# Mutating an antibody Fv against a HicB family antitoxin

The binder covered a mixed surface of helix and strand on a type II toxin-antitoxin system HicB family antitoxin from Bacteroidales. Aromatic and aliphatic side chains lay there among acidic groups and lysines.

Target sequence, possibly a single domain of the protein: MDRASKNVHFEGKWEGANKQVEVKLSLIIFEDSGSQVVYCPALDVYGYGVTEKEALDSFKVCLGEFLKYTLNKGTLHSEMAKMGWTIRKKKFTPPLFSKLLKINEDFSDIFNNHNFKKIDQNINIPILA

Starting Fv: VH: EVQLQQSGAELVKPGASVKLSCTASGFKTHAYFIHWVKQRPEQGLEWIGRILMGLKIARYDPKFQGKATITADTSSNSAYLQVSSLTSEDTAVYYCARSLHPFGPFDYWGQGTSVTVSS VL: DIQMTQTTSSLSASLGDRVTISCRASQDISDATNWYQQKPDGTVKLLIYYTKHLQSGVPSRFSGSGSGTDYSLTISNLEQEDVATYFCQQSDYRRATFGGGTKLEIK

Predicted complex (target, then binder):
Amino acid sequence: MDRASKNVHFEGKWEGANKQVEVKLSLIIFEDSGSQVVYCPALDVYGYGVTEKEALDSFKVCLGEFLKYTLNKGTLHSEMAKMGWTIRKKKFTPPLFSKLLKINEDFSDIFNNHNFKKIDQNINIPILA
Amino acid sequence: EVQLQQSGAELVKPGASVKLSCTASGFKTHAYFIHWVKQRPEQGLEWIGRILMGLKIARYDPKFQGKATITADTSSNSAYLQVSSLTSEDTAVYYCARSLHPFGPFDYWGQGTSVTVSS
Amino acid sequence: DIQMTQTTSSLSASLGDRVTISCRASQDISDATNWYQQKPDGTVKLLIYYTKHLQSGVPSRFSGSGSGTDYSLTISNLEQEDVATYFCQQSDYRRATFGGGTKLEIK
């Protein structure tokens, strides 16, 4: 069966930003107490639902809210840096899993204590003008 | 308009349990964490724990493990805090607050719920 | 565990004064310090997030600064409505931790 790896992107237009950087990020999918959970450790964003598709749809909404909020507050880059990103003029480099296991307790708990699968998704991150 | 509306004041006896509610409106609730914060009279603020709306499992400060239970009901956009085995130490105002980040900032707060534990 | 310390528990100042409230973290929190105002009626609102960013609707006489372990909230041109207790809070990924609060009164 072809489970297509769909792009997850910020679909809204945010005032003052017309450009985006596409970054491939790992999403972790696991079951917790009868719910499907989609988690992006690099951005610390969750989605959930009864089914995997519902959880992915929820994740897209949560990602959009995170990006919109942090862009409007001017904190996106500082949030990403705290999550272990390296941000340079030309490149946004997400943290390695090994770094995330050290600095992110929620990810470490999921990694060590849950059965999960991993998918990679392209995520569009808006750039401040 | 973002609002967190909390349930009314409680007067309860020692040894009982209380369940407080926090109903959210004006935002996409499943994207946010709802936190619970305790403030005893003339004291500071203590973080109890958090839940992402729709998840079944919450995260707690170790001090409240076994004492507090946080749940959510996405159909009513509500989060709940249950405090069990009440003692005078549980007399406090309990706030709910939201965040996008797991530990803050808490950009909107409920009005607080006063709980008084007396014999 | 990270501890947030506000050494001044109570502060008295005059209208129009410039007041600074300090907060120290037990370790480097990478500017993840937020400031809250609790009015006497118990209402709590966010003033400053991530050290220096002003929350929407908060008067510009409020400002924040700091880095590493040392952070502060400054209120310029103090007004009667600023009577409140002020809490710092760290939002590092480990836990949410509040300072003990600084109660501000006007004399």
């Amino acid at each position: 069966m072809d489970r297509a790896s769909k792009n997850v992107h910020f679909e809204g237009k945010w005032e003052g930003a017309n450009k985006q950087v596409e970054v491939k990020l790992s999403l972790i999918i696991f079951e917790d107490s009868g719910s499907q959970v989609v988690y992006c450790p690099a951005l610390d964003v969750y989605g959930y639902g009864v089914t995997e598709k519902e959880a992915l749809d929820s994740f897209k909404v949560c990602l959009g809210e995170f990006l919109k909020y942090t862009l409007n507050k001017g904190t996106l880059h500082s949030e990403m840096a705290k999550m272990g990103w390296t941000i340079r003029k030309k490149k946004f480099t997400p943290p390695l899993f090994s770094k995330l296991l050290k600095i992110n307790e929620d990810f470490s708990d999921i990694f060590n204590n849950h059965n999960f699968k991993k998918i990679d998704q392209n995520i569009n991150i808006p750039i401040l003008a | 308009e973002v609002q967190l509306q909390q349930s009314g004041a409680e007067l309860v006896k020692p040894g009982a349990s209380v369940k407080l509610s926090c109903t959210a409106s004006g935002f996409k609730t499943h994207a946010y964490f709802i936190h619970w914060v305790k403030q005893r009279p003339e004291q500071g603020l203590e973080w109890i724990g958090r839940i992402l709306m729709g998840l079944k499992i919450a995260r707690y400060d170790p001090k409240f493990q076994g004492k507090a239970t946080i749940t959510a009901d996405t159909s009513s956009n509500s989060a709940y805090l249950q405090v069990s085995s009440l003692t005078s130490e549980d007399t406090a105002v309990y706030y709910c607050a939201r965040s996008l980040h797991p530990f803050g900032p808490f950009d909107y707060w409920g009005q607080g719920t006063s709980v008084t534990v007396s014999s | 565990d990270i501890q947030m310390t506000q050494t001044t528990s109570s502060l008295s100042a005059s209208l129009g004064d410039r007041v600074t409230i300090s907060c120290r973290a037990s370790q480097d929190i990478s500017d993840a310090t937020n400031w809250y105002q609790q009015k006497p009626d118990g209402t709590v609102k966010l003033l400053i997030y991530y050290t220096k960013h002003l929350q929407s609707g908060v008067p510009s006489r409020f400002s924040g600064s700091g880095s590493g372990t040392d952070y502060s909230l400054t209120i310029s041109n103090l007004e009667q409505e600023d009577v409140a207790t002020y809490f710092c809070q760290q939002s590092d990924y480990r836990r949410a931790t509040f300072g003990g609060g600084t109660k501000l009164e006007i004399k």

Nothing was measured in a laboratory: every structure and outcome was a computed prediction. Binder residues carry H: for the heavy chain or L: for the light chain, and unprefixed residues are the target's. Numbering runs sequentially along each chain.

At the start, CDR-H1 and CDR-H2 covered the strand residues Val37, Tyr46 and Tyr48 and the helix around Val61. CDR-H3 reached Asp44, Tyr69 and Glu79, while the light chain lay along Lys73, Thr75 and Lys82. A script chose the mutations, applying each step to the best design so far.

## CDR-H2 and the strands

Step 1 put arginine in place of H:Gly54 and tyrosine in place of L:Asp31. With these, the predicted association deteriorated. The glycine in CDR-H2 had only grazed Tyr48, and the aspartate in CDR-L1 had no lasting partner. The variant could not be placed reliably on the target. Arginine may have crowded the strands, but the two mutations were not separated, and both were dropped.

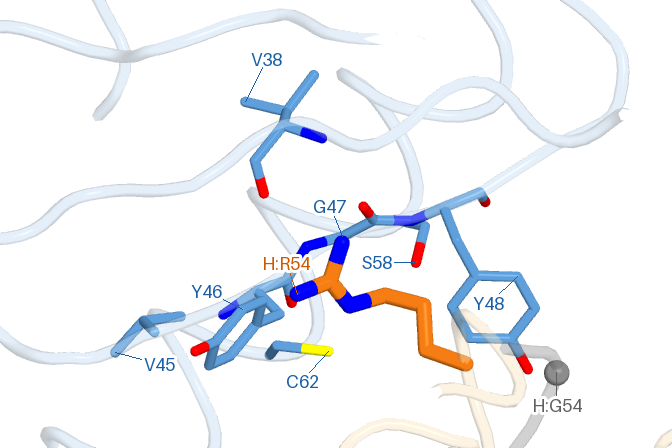
Arginine in place of H:Gly54 near Tyr46, Gly47 and Tyr48, overlaid on the earlier pose, with the old residue gray, the new one orange and the target blue. Here and below, any dashes link polar atoms that lie close in one sampled model; a bond that most other predictions lack is treated as absent in the text.

Step 2 combined asparagine in place of H:Gly54, glutamate in place of H:Leu55, leucine in place of H:Pro102 and phenylalanine in place of L:Tyr50. This variant was predicted to engage the target less strongly than the starting design, which stayed. Its pose was again uncertain. The mutations added a side chain beside Tyr48, put a charge where leucine had touched Val37 and Tyr48, changed the residue against Asp44, and removed the hydroxyl available to Glu79. Any of these could have been costly.

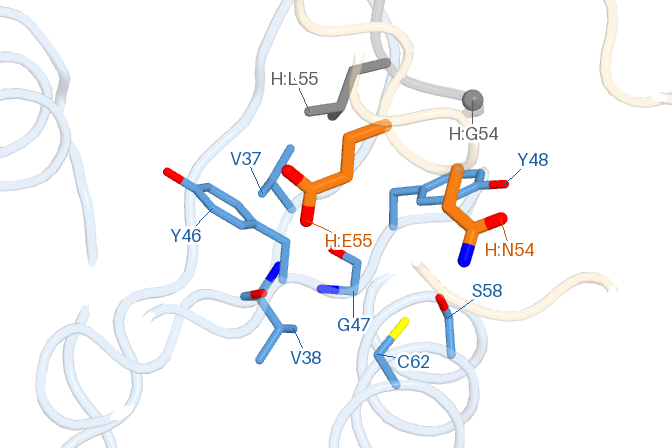
Glutamate in place of H:Leu55 and asparagine in place of H:Gly54, overlaid on the earlier pose near Val37, Tyr46 and Tyr48.

## CDR-H3 and the surrounding loops

In step 3, isoleucine in place of H:Asp107 was expected to weaken binding and was discarded. The aspartate, at the base of CDR-H3, had rested against Tyr69 and hydrogen-bonded to it. Isoleucine cannot make that bond, and no dependable pose emerged. The position probably needed a polar group, either for the target or for the loop's own shape.

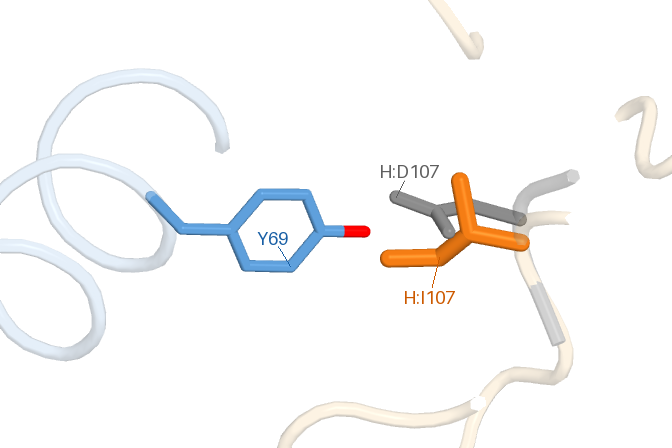
Isoleucine in place of H:Asp107, beside Tyr69.

When step 4 put lysine in place of H:Pro102, predicted binding went up, giving a new best design so far. Proline had simply leaned on Asp44. Lysine formed salt bridges with Asp44 and Asp106 and a hydrogen bond with Asn104, so a long, positive side chain appeared to suit this acidic patch. H:Phe103 also gained contact with Lys82 and Met83, and L:Tyr50 with Ser78.

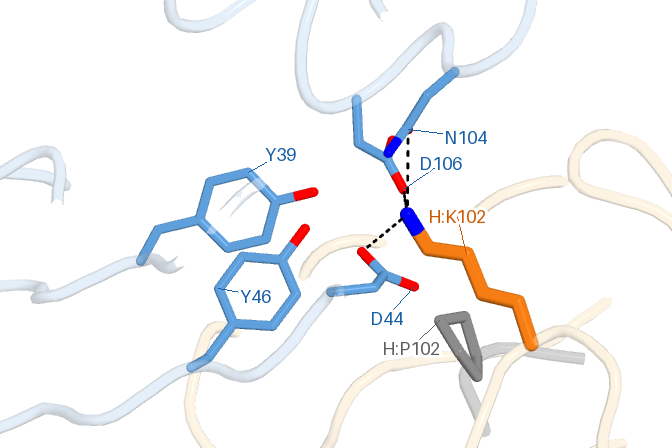
Lysine in place of H:Pro102, with Asp44, Asn104 and Asp106.

With glycine in place of L:Tyr49 in step 5, the modelled association held. This framework tyrosine had lain across Lys73 and Thr75 and bonded to the Lys73 backbone, whereas glycine made no steady contact. Those interactions apparently contributed little net strength. With no gain from the mutation, tyrosine stayed.

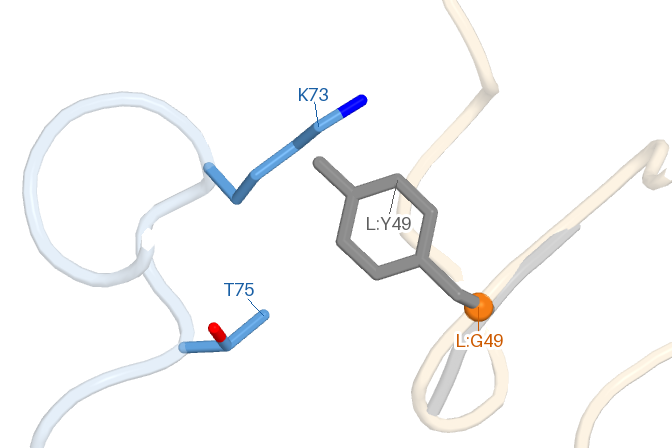
Glycine in place of L:Tyr49, near Lys73 and Thr75.

Step 6 brought tryptophan in place of H:Leu55, histidine in place of H:Arg59, tyrosine in place of H:His101 and glutamate in place of L:Ala32. The variant was computed to engage the target about as strongly as the best design so far and was not kept. Tryptophan left Tyr48 but reached Phe30 and Asp32. Histidine gave up the salt bridge to Asp106, and tyrosine still touched Phe66 and Glu79 but lost the hydrogen bond to the latter. Glutamate paired with Lys82 while coming close to the like-charged Glu79. Gains and losses may have cancelled.

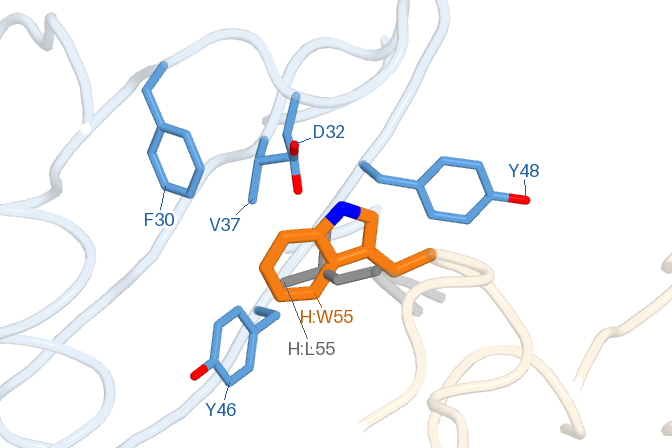
Tryptophan in place of H:Leu55, with Phe30, Asp32, Val37, Tyr46 and Tyr48.

In step 7, lysine in place of L:Arg94 was expected to leave binding about as it was, so arginine remained. Lysine still touched the target's Glu105 but no longer formed a salt bridge with it. That CDR-L3 pairing seemed dispensable, as charge pairs exposed to water often are.

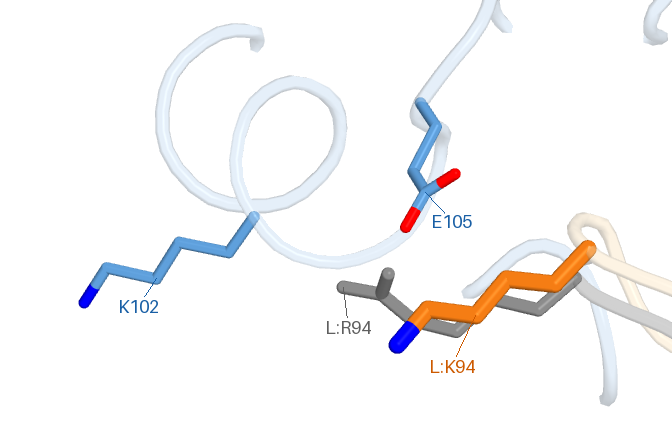
Lysine in place of L:Arg94, near the target's Lys102 and Glu105.

## The rim of the site

When step 8 put lysine in place of L:His53, predicted binding rose sharply, and the mutation was carried forward. Histidine in CDR-L2 had touched only Thr75. Lysine kept that contact and hydrogen-bonded to the backbone of Gly74, in the adjoining loop. Its length and amino group plausibly suited an exposed carbonyl there. H:Arg59 also gained a bond to the target's Glu105 backbone, although these contacts hardly explained so large an effect.

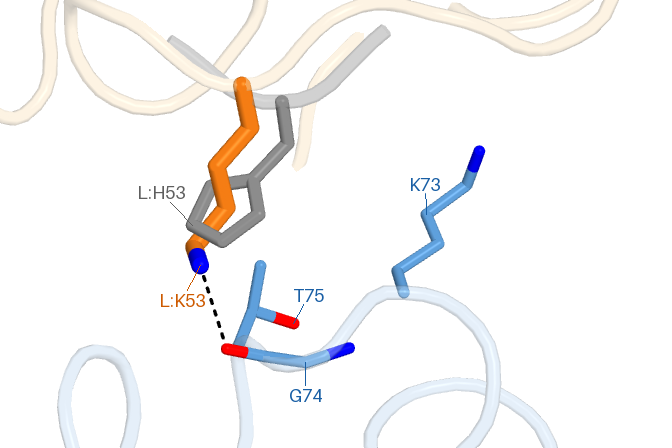
Lysine in place of L:His53, with Lys73, Gly74 and Thr75.

With leucine in place of H:Phe103 in step 9, the predicted association was essentially unchanged, and phenylalanine was retained. Leucine covered Lys82 and Met83 as the ring had done and added a backbone hydrogen bond to Lys82. H:Lys102 gained bonds to Asp44 and Tyr46, while H:Arg59 lost contact with the target's Glu105. An aromatic ring did not seem necessary here.

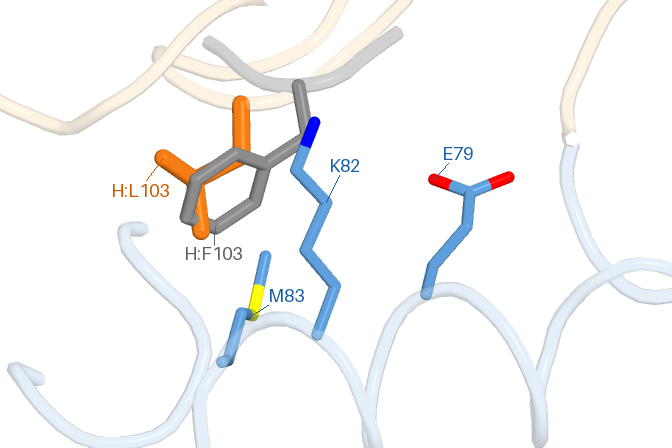
Leucine in place of H:Phe103, beside Glu79, Lys82 and Met83.

Step 10 put asparagine in place of H:Lys28. The variant was predicted to engage the target as strongly as the best design so far and was set aside. The CDR-H1 lysine had lain against Val61 and paired with Glu65, whereas the shorter, neutral asparagine only brushed Val61. Another outlying salt bridge thus appeared to be worth little.

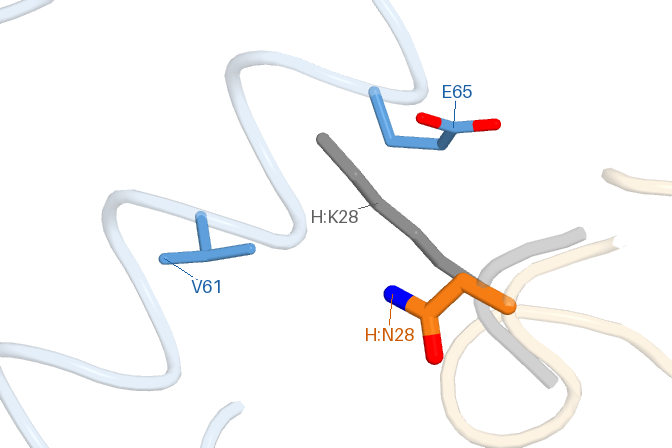
Asparagine in place of H:Lys28, near Val61 and Glu65.

In step 11, serine in place of H:Thr29 and valine in place of H:Leu55 were together expected to weaken binding, and neither was kept. Position H:29 had no stable contact before or after, and valine still met Val37 and Tyr46. The losses came in CDR-H1, where H:Ala31 left Cys62 and H:Tyr32 left Glu65, even as H:His30 gained a backbone bond to Tyr48. Either smaller side chain might have shifted how the loops sat.

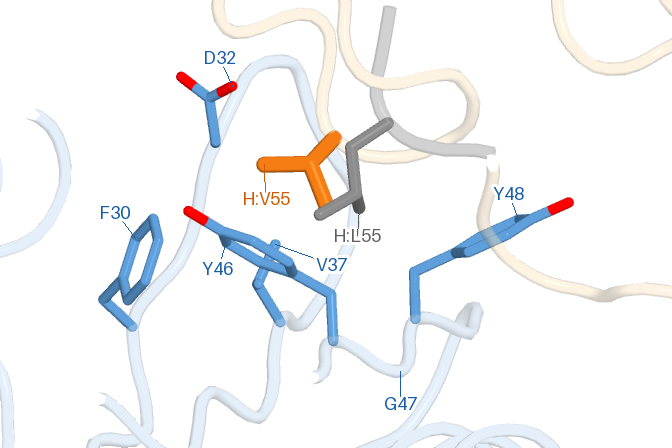
Valine in place of H:Leu55, with Val37, Tyr46 and Tyr48.

## The helical face and its borders

Step 12 introduced tyrosine in place of H:Phe33, phenylalanine in place of H:Leu100, glutamate in place of H:Pro105 and glutamate in place of L:Gln55. Predicted binding went up, and all four were carried forward. H:Phe100 covered Glu65, Phe66 and Tyr69 as leucine had, now with a ring beside the target's aromatics. H:Glu105 turned a glancing contact with Tyr69 into a hydrogen bond, despite lying near the like-charged Glu79. L:Glu55 replaced a hydrogen bond to Lys73 with a salt bridge, while H:Tyr33 just reached Asp44.

H:Tyr32 and H:His101 also closed on Tyr69, and H:Arg50 lost its salt bridge to Asp106. A closer fit around Tyr69 and Lys73 was a plausible explanation, but no single mutation could be credited.

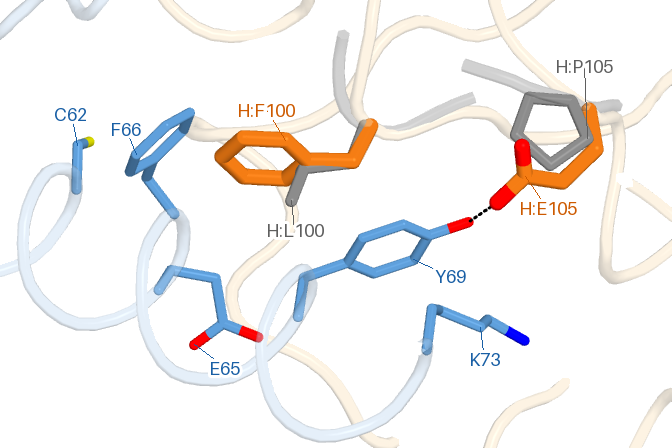
Phenylalanine in place of H:Leu100 and glutamate in place of H:Pro105, with Glu65, Phe66, Tyr69 and Lys73.

With leucine in place of H:His101 in step 13, the computed association deteriorated, so histidine stayed. It had touched Phe66, Tyr69 and Glu79, of which leucine kept only Phe66. CDR-H1 also lost contacts with Cys62 and Glu65. Since tyrosine had been tolerated within step 6, a flat ring with a polar group seemed to suit this partly aromatic, partly acidic spot.

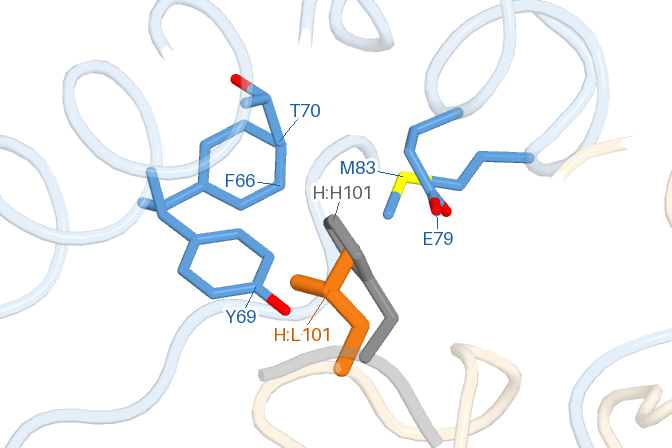
Leucine in place of H:His101, among Phe66, Tyr69 and Glu79.

Step 14 combined tyrosine in place of H:Leu52, aspartate in place of H:Phe103, asparagine in place of H:Glu105 and leucine in place of L:Tyr49. The variant was predicted to engage the target far less strongly than the best design so far and was dropped. The new tyrosine kept contact with Tyr46. Aspartate touched Lys82 but lost the backbone bond to it, and asparagine bonded to Glu79 instead of Tyr69. Leucine only skimmed Lys73 and Thr75, though glycine had been harmless there earlier. Suspicion therefore leaned toward the heavy chain, where H:His101 also slipped off Tyr69.

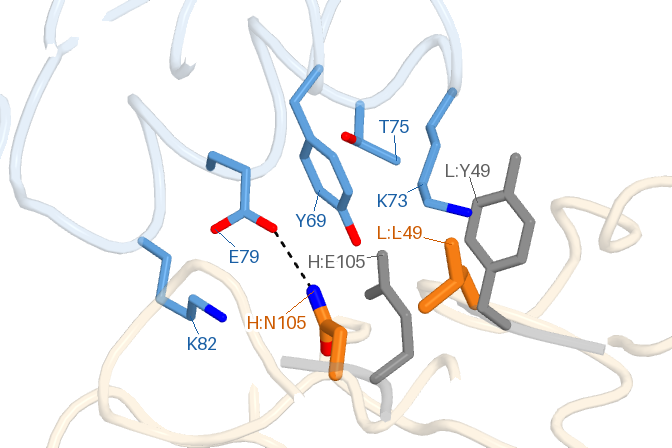
Asparagine in place of H:Glu105 and leucine in place of L:Tyr49, with Tyr69, Lys73, Thr75 and Glu79.

Step 15 placed valine in place of H:Tyr32, isoleucine in place of H:Phe100, glutamine in place of H:Phe103 and threonine in place of L:Tyr50. The set was expected to weaken binding and was not adopted. Valine lost the tyrosine's hold on Glu65 and Tyr69, and isoleucine kept Tyr69 but left Glu65 and Phe66. Glutamine preserved the backbone bond to Lys82. Threonine scarcely reached Thr75 and Ser78, giving up Glu79 and Lys82. Removing these rings probably left the helices too thinly covered, despite new polar contacts elsewhere.

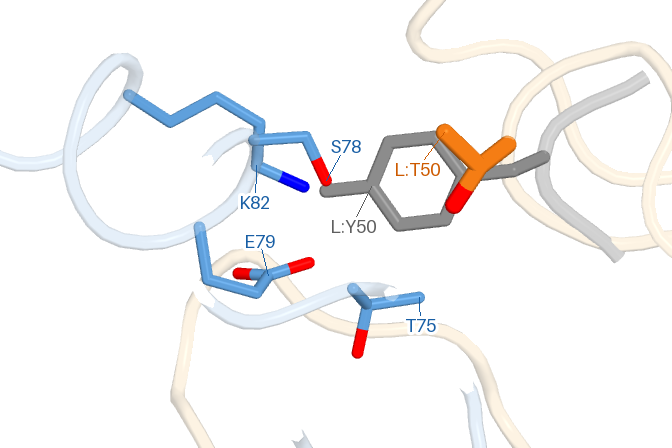
Threonine in place of L:Tyr50, near Thr75, Ser78, Glu79 and Lys82.

When step 16 put arginine in place of H:Ile57 and leucine in place of L:Asp92, predicted binding went up, and both were kept. Neither original residue had a steady partner. Arginine reached from CDR-H2 to form a salt bridge with Asp32. Leucine in CDR-L3 settled against Lys82, whose long hydrocarbon stem can accommodate a nonpolar neighbour, and L:Ser91 gained a backbone bond to the same lysine. Either extension of the interface, or both, could have accounted for the gain.

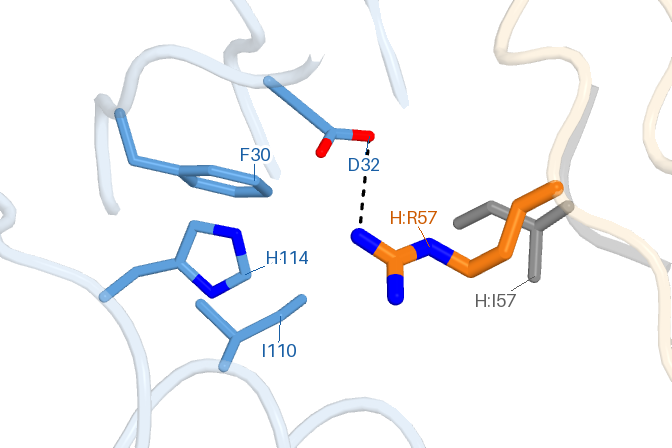
Arginine in place of H:Ile57, with Phe30, Asp32, Ile110 and His114.

## The interface as a whole

The step 16 design was the best overall, with a confidently modelled interface and far better predicted binding than the start. It carried H:Tyr33, H:Arg57, H:Phe100, H:Lys102, H:Glu105, L:Lys53, L:Glu55 and L:Leu92.

Final Fv: VH: EVQLQQSGAELVKPGASVKLSCTASGFKTHAYYIHWVKQRPEQGLEWIGRILMGLKRARYDPKFQGKATITADTSSNSAYLQVSSLTSEDTAVYYCARSFHKFGEFDYWGQGTSVTVSS VL: DIQMTQTTSSLSASLGDRVTISCRASQDISDATNWYQQKPDGTVKLLIYYTKKLESGVPSRFSGSGSGTDYSLTISNLEQEDVATYFCQQSLYRRATFGGGTKLEIK

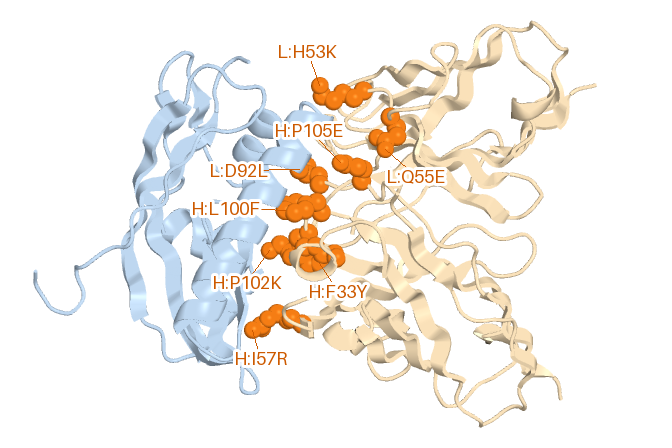
The final complex, with the target pale blue, the binder pale orange and the side chains that differ from the start as orange spheres.

The predictions most clearly favored lysine at H:102, between Asp44 and Asp106, and lysine at L:53, reaching the Gly74 backbone. Around Tyr69 they favored a polar ring at H:101 and aspartate at H:107. Evidence from combined mutations also supported aromatic cover of the helices from H:32, H:100 and L:50, glutamates at H:105 and L:55, arginine at H:57 facing Asp32, and leucine at L:92 against Lys82. Large nonpolar residues at H:55 and H:103 were tolerated, while L:Tyr49 and the salt bridges from H:Lys28 and L:Arg94 mattered little.

The predictions argued against aliphatic replacements at H:101 and H:107. Less certainly, because other mutations came with them, they disfavored adding a side chain at H:Gly54, shrinking H:55 or making it acidic, putting an acid at H:103, and stripping rings from the helical face.